Mutations in a minibinder against bacterial ribonuclease HII

The binder covered a largely helical surface of bacterial ribonuclease HII, together with a short stretch of strand. This surface was rich in arginine and lysine, with a histidine, a tyrosine and small nonpolar residues among them. All structures and binding effects described here were computed, not measured.

Target sequence: MRQERWTKGRVMEQLREWVAKGRTVVGIDEAGRGPLAGPVVAAAILLPPAPSPLHDLLFTEPPLLQDSKKLTPQEREQAVRWLKRCGACFAVGKASPAEIDRLNIRRATLLAMRRAVQRLQHKTVGCSIDLALVDGDALGDLGVEAVFVIDGDEVCPLISAASIIAKVARDRVMVAYDRRYPHYGFAQHKGYPTRQHLEALRRFGPCPIHRRSFAPMRIHADDRP

Starting design, an 85-residue helical minibinder: MDKVDEFIEQFKFLLEQVKSGEMSPSTFAYGAWDLNDEILFYLTDDGSSDSHSSSDEEVDILFELFQLVDERALKYLDEYEKNNE

Folding the sequences together gives this model.
């Protein structure tokens, strides 16, 4: 289990080398470790071969992917449609609030990432992943060789693409839950501990998708007989 | 309601395949999540005028289906993951 702090230049050199050698590399990131409600969602995206429209995009036109933190929700949706049009091969995995409560958030995040990788391997019949580049701190064994890249979504366009995919997928789930549980503001805050969300928890208590192991819900659970 | 029936039939097919052994637990779970991605897209797509006017009844049914599909996917994933430790 490796953890690295690479520069953008170093990452781009490595990606070019791996493409030239025909290595099968995936980028991985998650969304939703911090929220009080909903799943943690991970995405895995395959490094495209050369030549391809997505390959050229990653190496010559990365600004949309590297500016993902500044994108509106609509722009992130557009970016995913754009990735699909360019032939991106990706998959999403998730871990439920119940699994987060049973495992803890770090282990559930790792589980979501493993599921994204396995789902991607299933979509790419005969695909053997040589290496996974994963955003952030080392979490554990993914079932494939992995490098955890500190601030990877800022320096690696492949990880940045995974970040967008995970965020879009998770946001869709939270918007849908806003219809079922309309008192909490899930469409706006996506389950994060905003003032609106905490006030709703005070007034209405937790709903079924709240993470019972997280501090606000643990206080409510401690009040039960 | 035509769209709701289509999603239900797709889920029924997936269940038949995994129960018969024609489909592995992991393949079922991934297929179920693919179905749920389509359900979520249908429920949340406010950019399509040709399919955006779901009734409140359809929305309730589709959300219940989404949760059931997800529960079954997670059940089979848990079984697969235990057997492949």
């Amino acid at each position: 289990m490796r953890q690295e702090r690479w520069t953008k230049g170093r990452v781009m050199e490595q990606l070019r080398e791996w493409v030239a050698k025909g290595r099968t590399v995936v980028g991985i990131d998650e969304a939703g470790r911090g929220p009080l409600a909903g799943p943690v969602v991970a995405a895995a995206i395959l490094l495209p071969p050369a030549p391809s429209p997505l390959h050229d995009l990653l190496f010559t036109e990365p600004p949309l992917l590297q500016d993902s933190k500044k994108l509106t929700p609509q722009e992130r949706e557009q970016a995913v449609r754009w990735l699909k049009r360019c032939g991106a091969c990706f998959a999403v995995g998730k871990a439920s609030p119940a699994e987060i409560d049973r495992l803890n958030i770090r282990r559930a995040t790792l589980l979501a990432m493993r599921r994204a990788v396995q789902r991607l391997q299933h979509k790419t019949v005969g695909c053997s992943i040589d290496l996974a580049l994963v955003d952030g701190d080392a979490l554990g064994d993914l079932g494939v060789e992995a490098v955890f890249v500190i601030d990877g979504d800022e320096v690696c366009p492949l990880i940045s693409a995974a970040s967008i995919i995970a965020k879009v997928a998770r946001d869709r789930v939270m918007v849908a839950y806003d219809r079922r549980y309309p008192h909490y503001g899930f469409a706006q805050h996506k389950g994060y501990p905003t003032r609106q969300h905490l006030e709703a928890l005070r007034r209405f208590g937790p709903c079924p998708i709240h993470r019972r192991s997280f501090a606000p819900m643990r206080i409510h659970a401690d009040d039960r007989p | 309601m035509d769209k709701v029936d289509e999603f239900i039939e797709q889920f029924k097919f997936l269940l038949e395949q995994v129960k018969s052994g024609e489909m592995s637990p992991s393949t079922f779970a991934y297929g179920a999540w693919d179905l749920n991605d389509e359900i979520l897209f249908y429920l949340t797509d406010d950019g399509s005028s040709d399919s955006h006017s779901s009734s409140d009844e359809e929305v309730d049914i589709l959300f219940e289906l989404f949760q059931l599909v997800d529960e079954r996917a997670l059940k089979y994933l848990d079984e697969y993951e235990k057997n492949n430790e």

The binder met the target with its second and third helices. Each candidate was made from the best design so far and compared with it.

The first candidate carried E81D. Put simply, this mutation was predicted to make the binder stick far less tightly. Glu81, on the binder's third helix, had formed a salt bridge with target Arg115. Aspartate has the same charge but is one carbon shorter, so it may have lacked the reach, although the mutant could not be placed reliably enough to tell. The starting design stayed.

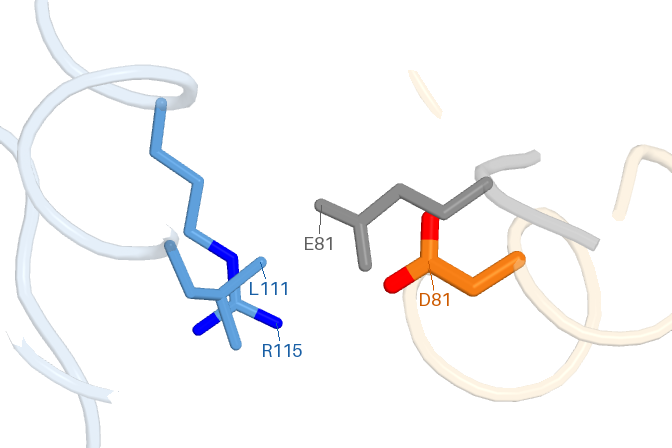
E81D near target Leu111 and Arg115, with the old side chain in gray, the new one in orange and target residues in blue. Each close-up shows one of several predicted models, with close polar atoms joined by dashes; the text counts only contacts that most of the models share.

As for Q67F, it improved predicted affinity. Gln67, on the binder's third helix, had only grazed target Tyr177, Arg180 and Tyr181, whereas phenylalanine rested against target Ala176, Tyr177 and Arg180. The ring probably covered this partly nonpolar patch better than an amide could. Binder Asp60 also gained a salt bridge with target Arg179. Q67F was carried forward.

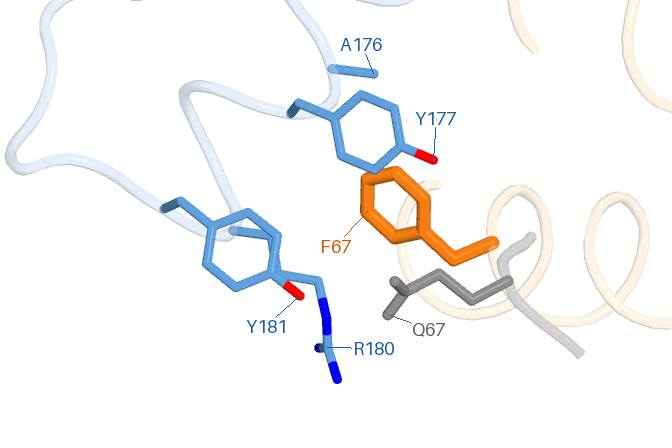
Q67F with target Ala176, Tyr177, Arg180 and Tyr181.

With W33L in place, modelled binding fell. Trp33, on the binder's second helix, had lain across target Gly93, Lys94, Arg115 and Arg119, but leucine reached only Arg119. The broad indole ring apparently spanned a gap between strand and helix that leucine could not. Binder Tyr30 also lost contact with target Gln118, and tryptophan was retained.

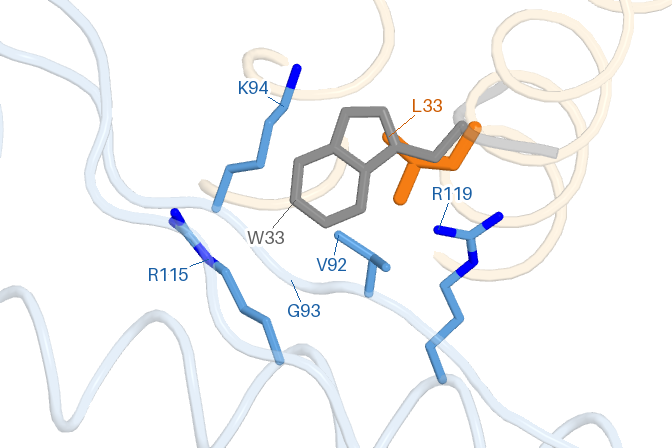
W33L with target Val92, Gly93, Lys94, Arg115 and Arg119.

When D34E was made, binding was expected to be poorer. Like Asp34 on the binder's second helix, glutamate paired with target Arg119, and it added a salt bridge to target Lys123. The contacts therefore did not explain the decline. The mutation was dropped.

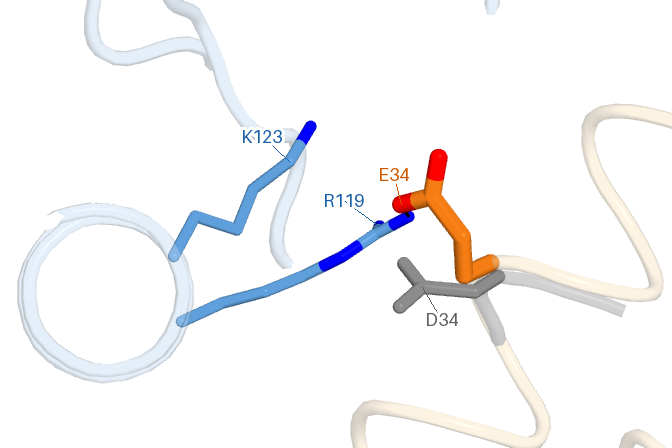
D34E beside target Arg119 and Lys123.

In short, T27K and W33D together made the modelled binder hold far less tightly. Binder Thr27 had brushed target His122, while lysine found no lasting partner. Aspartate at position 33 gave up the tryptophan's packing and scarcely reached target Arg119, and the binder shifted. Losing the ring probably contributed, but neither mutation was tested alone. Both were discarded.

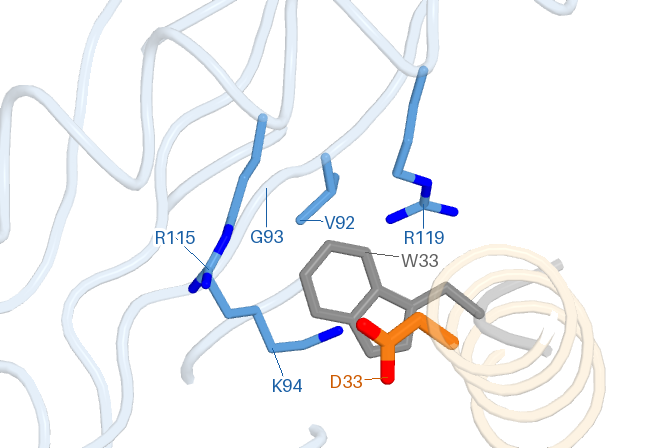
W33D with target Val92, Gly93, Lys94, Arg115 and Arg119.

The pairing of W33L with E64D weakened predicted affinity. Leucine again touched only target Arg119, and shortening binder Glu64 reduced its salt bridge with target Arg180 to a glancing contact. Because W33L had already been unfavorable alone, the share due to E64D was unclear. Neither was kept.

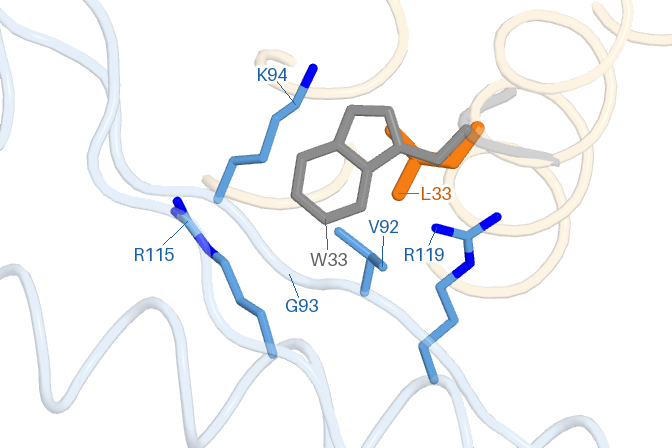
W33L, made alongside E64D, with target Gly93, Lys94, Arg115 and Arg119.

With D56E and V59L in place, computed binding rose. Both sat on the binder's third helix, facing target Arg179. Binder Asp56 had hardly reached that arginine, but the longer glutamate formed a salt bridge with it, while leucine lay against it as valine had. Better reach, fuller packing or both may have helped. The two mutations were carried forward.

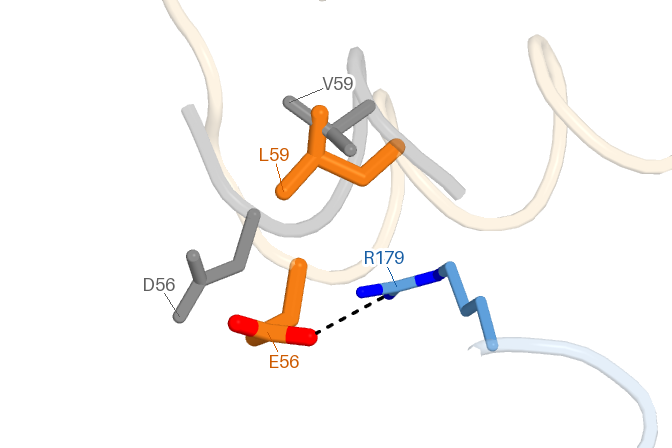
D56E and V59L around target Arg179.

Once L40I and L74K were made, binding was expected to be far poorer. Both binder leucines had touched the target only lightly. Isoleucine at position 40 settled against target Ala169 and Arg172, while lysine at 74 made no stable contact. The binder shifted, and its Trp33 left target Gly93 and Lys94. A new positive charge near target Lys94 and Arg115 may have been repelled, but the mutations were not separated. Both were rejected.

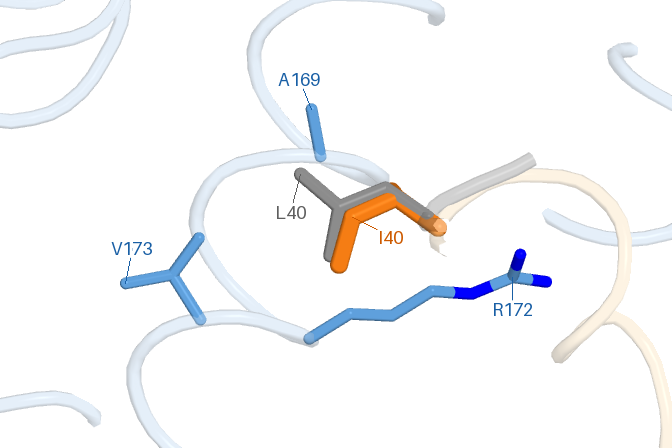
L40I with target Ala169, Arg172 and Val173, the old binder laid onto the new pose.

Put simply, D60W was predicted to loosen the binder's hold. Binder Asp60 had formed a salt bridge with target Arg179, whereas tryptophan found no consistent contact. The added bulk seemingly offered nothing in return for the lost charge pair, and aspartate stayed.

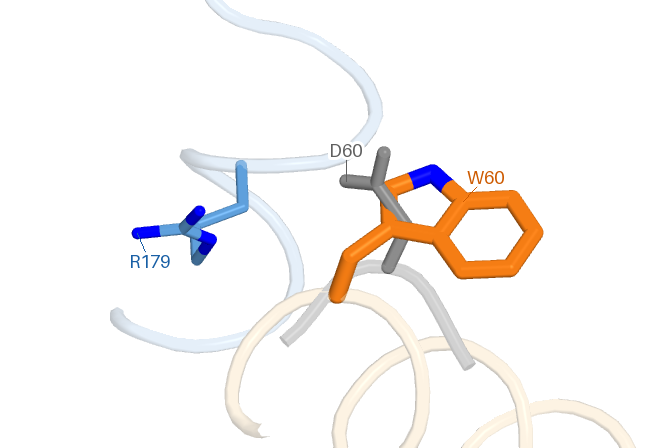
D60W near target Arg179.

As for F41E, it raised computed affinity. Phe41, on the binder's second helix, had made no lasting contact with the target, but glutamate formed salt bridges with target Lys84 and Arg172. An acid evidently suited these basic neighbors better than a nonpolar ring did. F41E joined the best design so far.

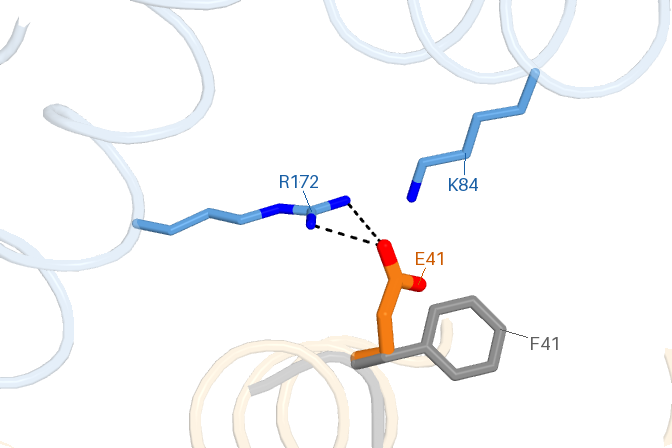
F41E with target Lys84 and Arg172.

With W33L placed in this updated design, predicted binding fell. Leucine kept its contact with target Arg119 but lost target Gly93 and Lys94. Binder Leu40 gained packing against target Arg172 and Val173, apparently too little to compensate, and the mutation was set aside.

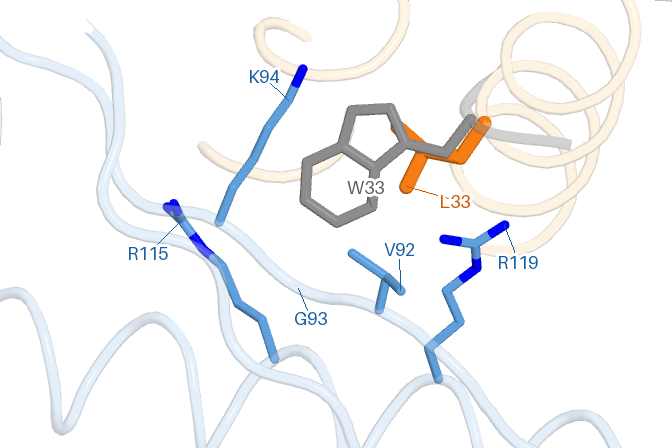
W33L in the F41E design, with target Gly93, Lys94, Arg115 and Arg119.

When Y30Q and E56K were combined, binding was expected to be poorer. Tyr30, on the binder's second helix, had rested on target Gln118, Arg119 and His122, whereas glutamine only skimmed His122. Lysine at position 56 lost the salt bridge with target Arg179 and put a positive charge beside target Arg180. The binder adopted a different pose. Either mutation could have been responsible, and neither was kept.

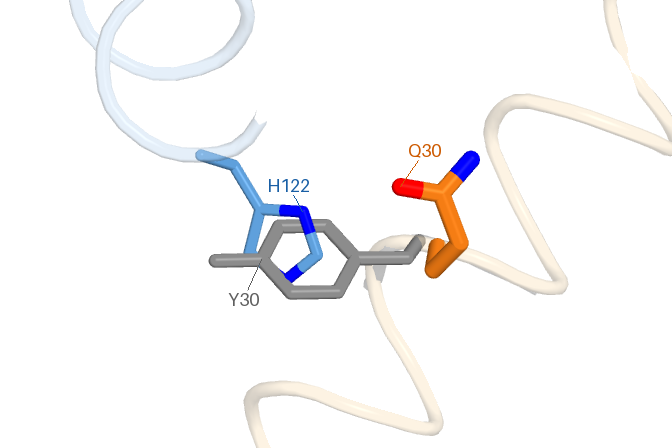
Y30Q beside target His122, the old binder laid onto the new pose.

In plain terms, Q10T left the modelled binder sticking about as tightly as before. Position 10 lay on the binder's first helix, where neither glutamine nor threonine engaged the target, which probably explained the indifference. Glutamine was retained.

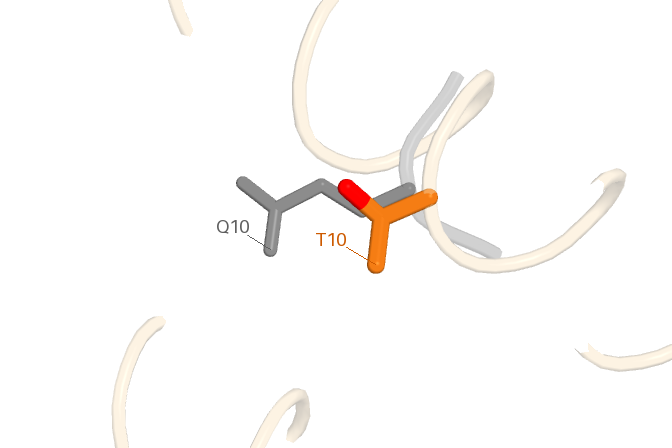
Q10T, with no target residue close enough to draw.

The combination of W33L and D60K lowered predicted affinity. Leucine once more lost target Gly93 and Lys94, and lysine at position 60 replaced the salt bridge to target Arg179 with a faint contact. Both losses resembled those of earlier single mutations, so both may have mattered. The best design so far was unchanged.

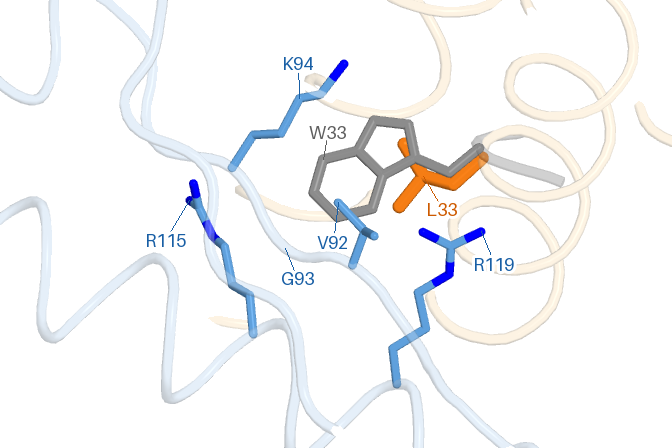
W33L, made alongside D60K, with target Gly93, Lys94, Arg115 and Arg119.

With Y30L in place, computed binding fell sharply. Leucine still lay against target Gln118 and Arg119 but no longer reached target His122. Binder Thr27 also lost that histidine, binder Trp33 lost target Gly93, and binder Glu41 lost its salt bridge with target Arg172. The tyrosine ring may therefore have helped seat the whole second helix, and it was retained.

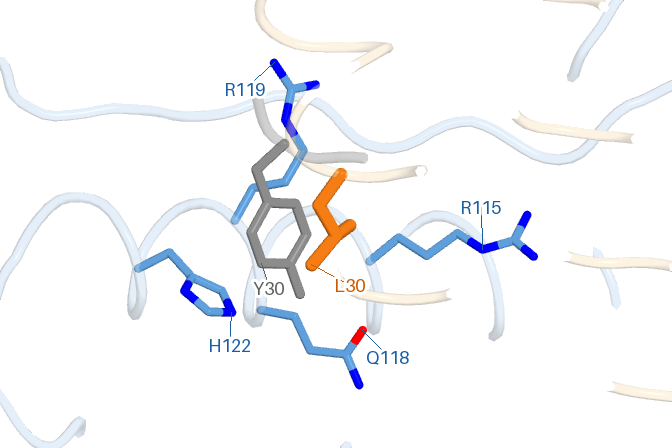
Y30L with target Arg115, Gln118, Arg119 and His122.

When T27Y and F67D were made, binding was expected to be weaker. Tyrosine at position 27 touched target His122 as threonine had. Aspartate at 67 traded the phenylalanine's packing for a hydrogen bond to target Tyr177 and a salt bridge with target Arg180, while binder Glu56 and Asp60 lost their bridges to target Arg179. The new polar contacts probably did not replace the ring, although T27Y could not be ruled out as a cause. Both were dropped.

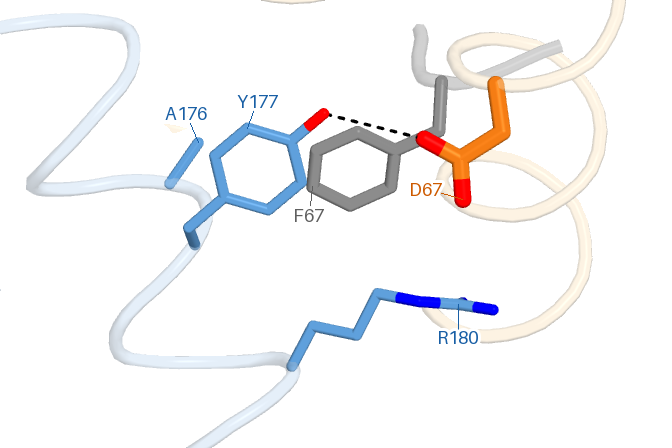
F67D with target Ala176, Tyr177 and Arg180.

Put simply, V4I was predicted to leave the binder's grip about the same. Neither valine nor isoleucine at this first-helix position made steady contact with the target. Binder Glu56 gained a backbone hydrogen bond with target Arg179, to no evident benefit, and valine stayed.

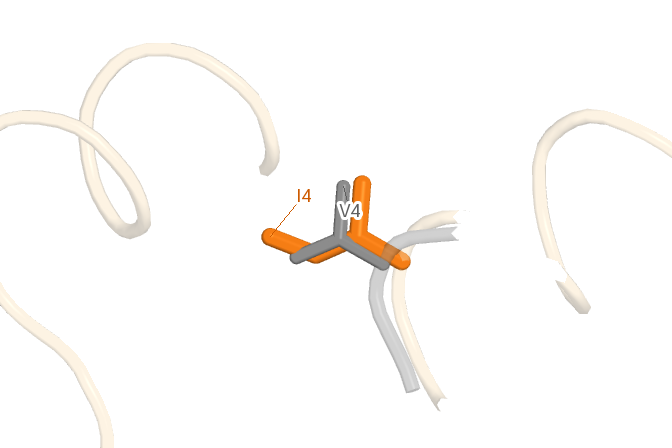
V4I, with no target residue near enough to show.

The best design overall carried F41E, D56E, V59L and Q67F. It was predicted to bind far better than the starting design, and its interface was modelled with confidence.

Final design: MDKVDEFIEQFKFLLEQVKSGEMSPSTFAYGAWDLNDEILEYLTDDGSSDSHSSSEEELDILFELFFLVDERALKYLDEYEKNNE

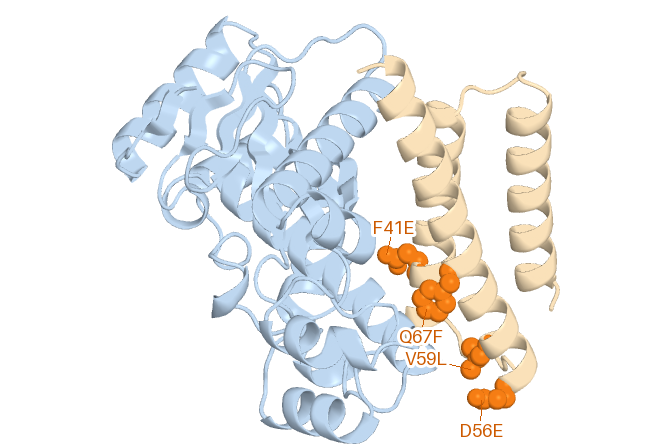
The final complex, with the target in pale blue, the binder in pale orange and the side chains that differ from the start as orange spheres.

The predictions favored a binder with aromatic anchors flanked by acids. On the binder, Tyr30 covered target Gln118, Arg119 and His122, Trp33 stretched from target Gly93 and Lys94 to Arg119, and Phe67 covered target Ala176, Tyr177 and Arg180. Binder Leu59, Phe63, Phe66 and Leu77 supplied further nonpolar packing. The favored acids matched the target's basic residues: binder Asp34 and Asp37 with target Arg119, Glu41 with target Lys84 and Arg172, Glu56 and Asp60 with target Arg179, Glu64 with target Arg180, Asp70 with target Lys94, and Glu81 with target Arg115.

Length appeared to matter as well as charge, since the predictions preferred aspartate at binder position 34 but glutamate at 81. They disfavored replacing the aromatic anchors with smaller side chains and removing the acid at 60. Every candidate that introduced a lysine facing this basic surface also fared worse, though always alongside another mutation, while the mutations tried on the first helix made little predicted difference.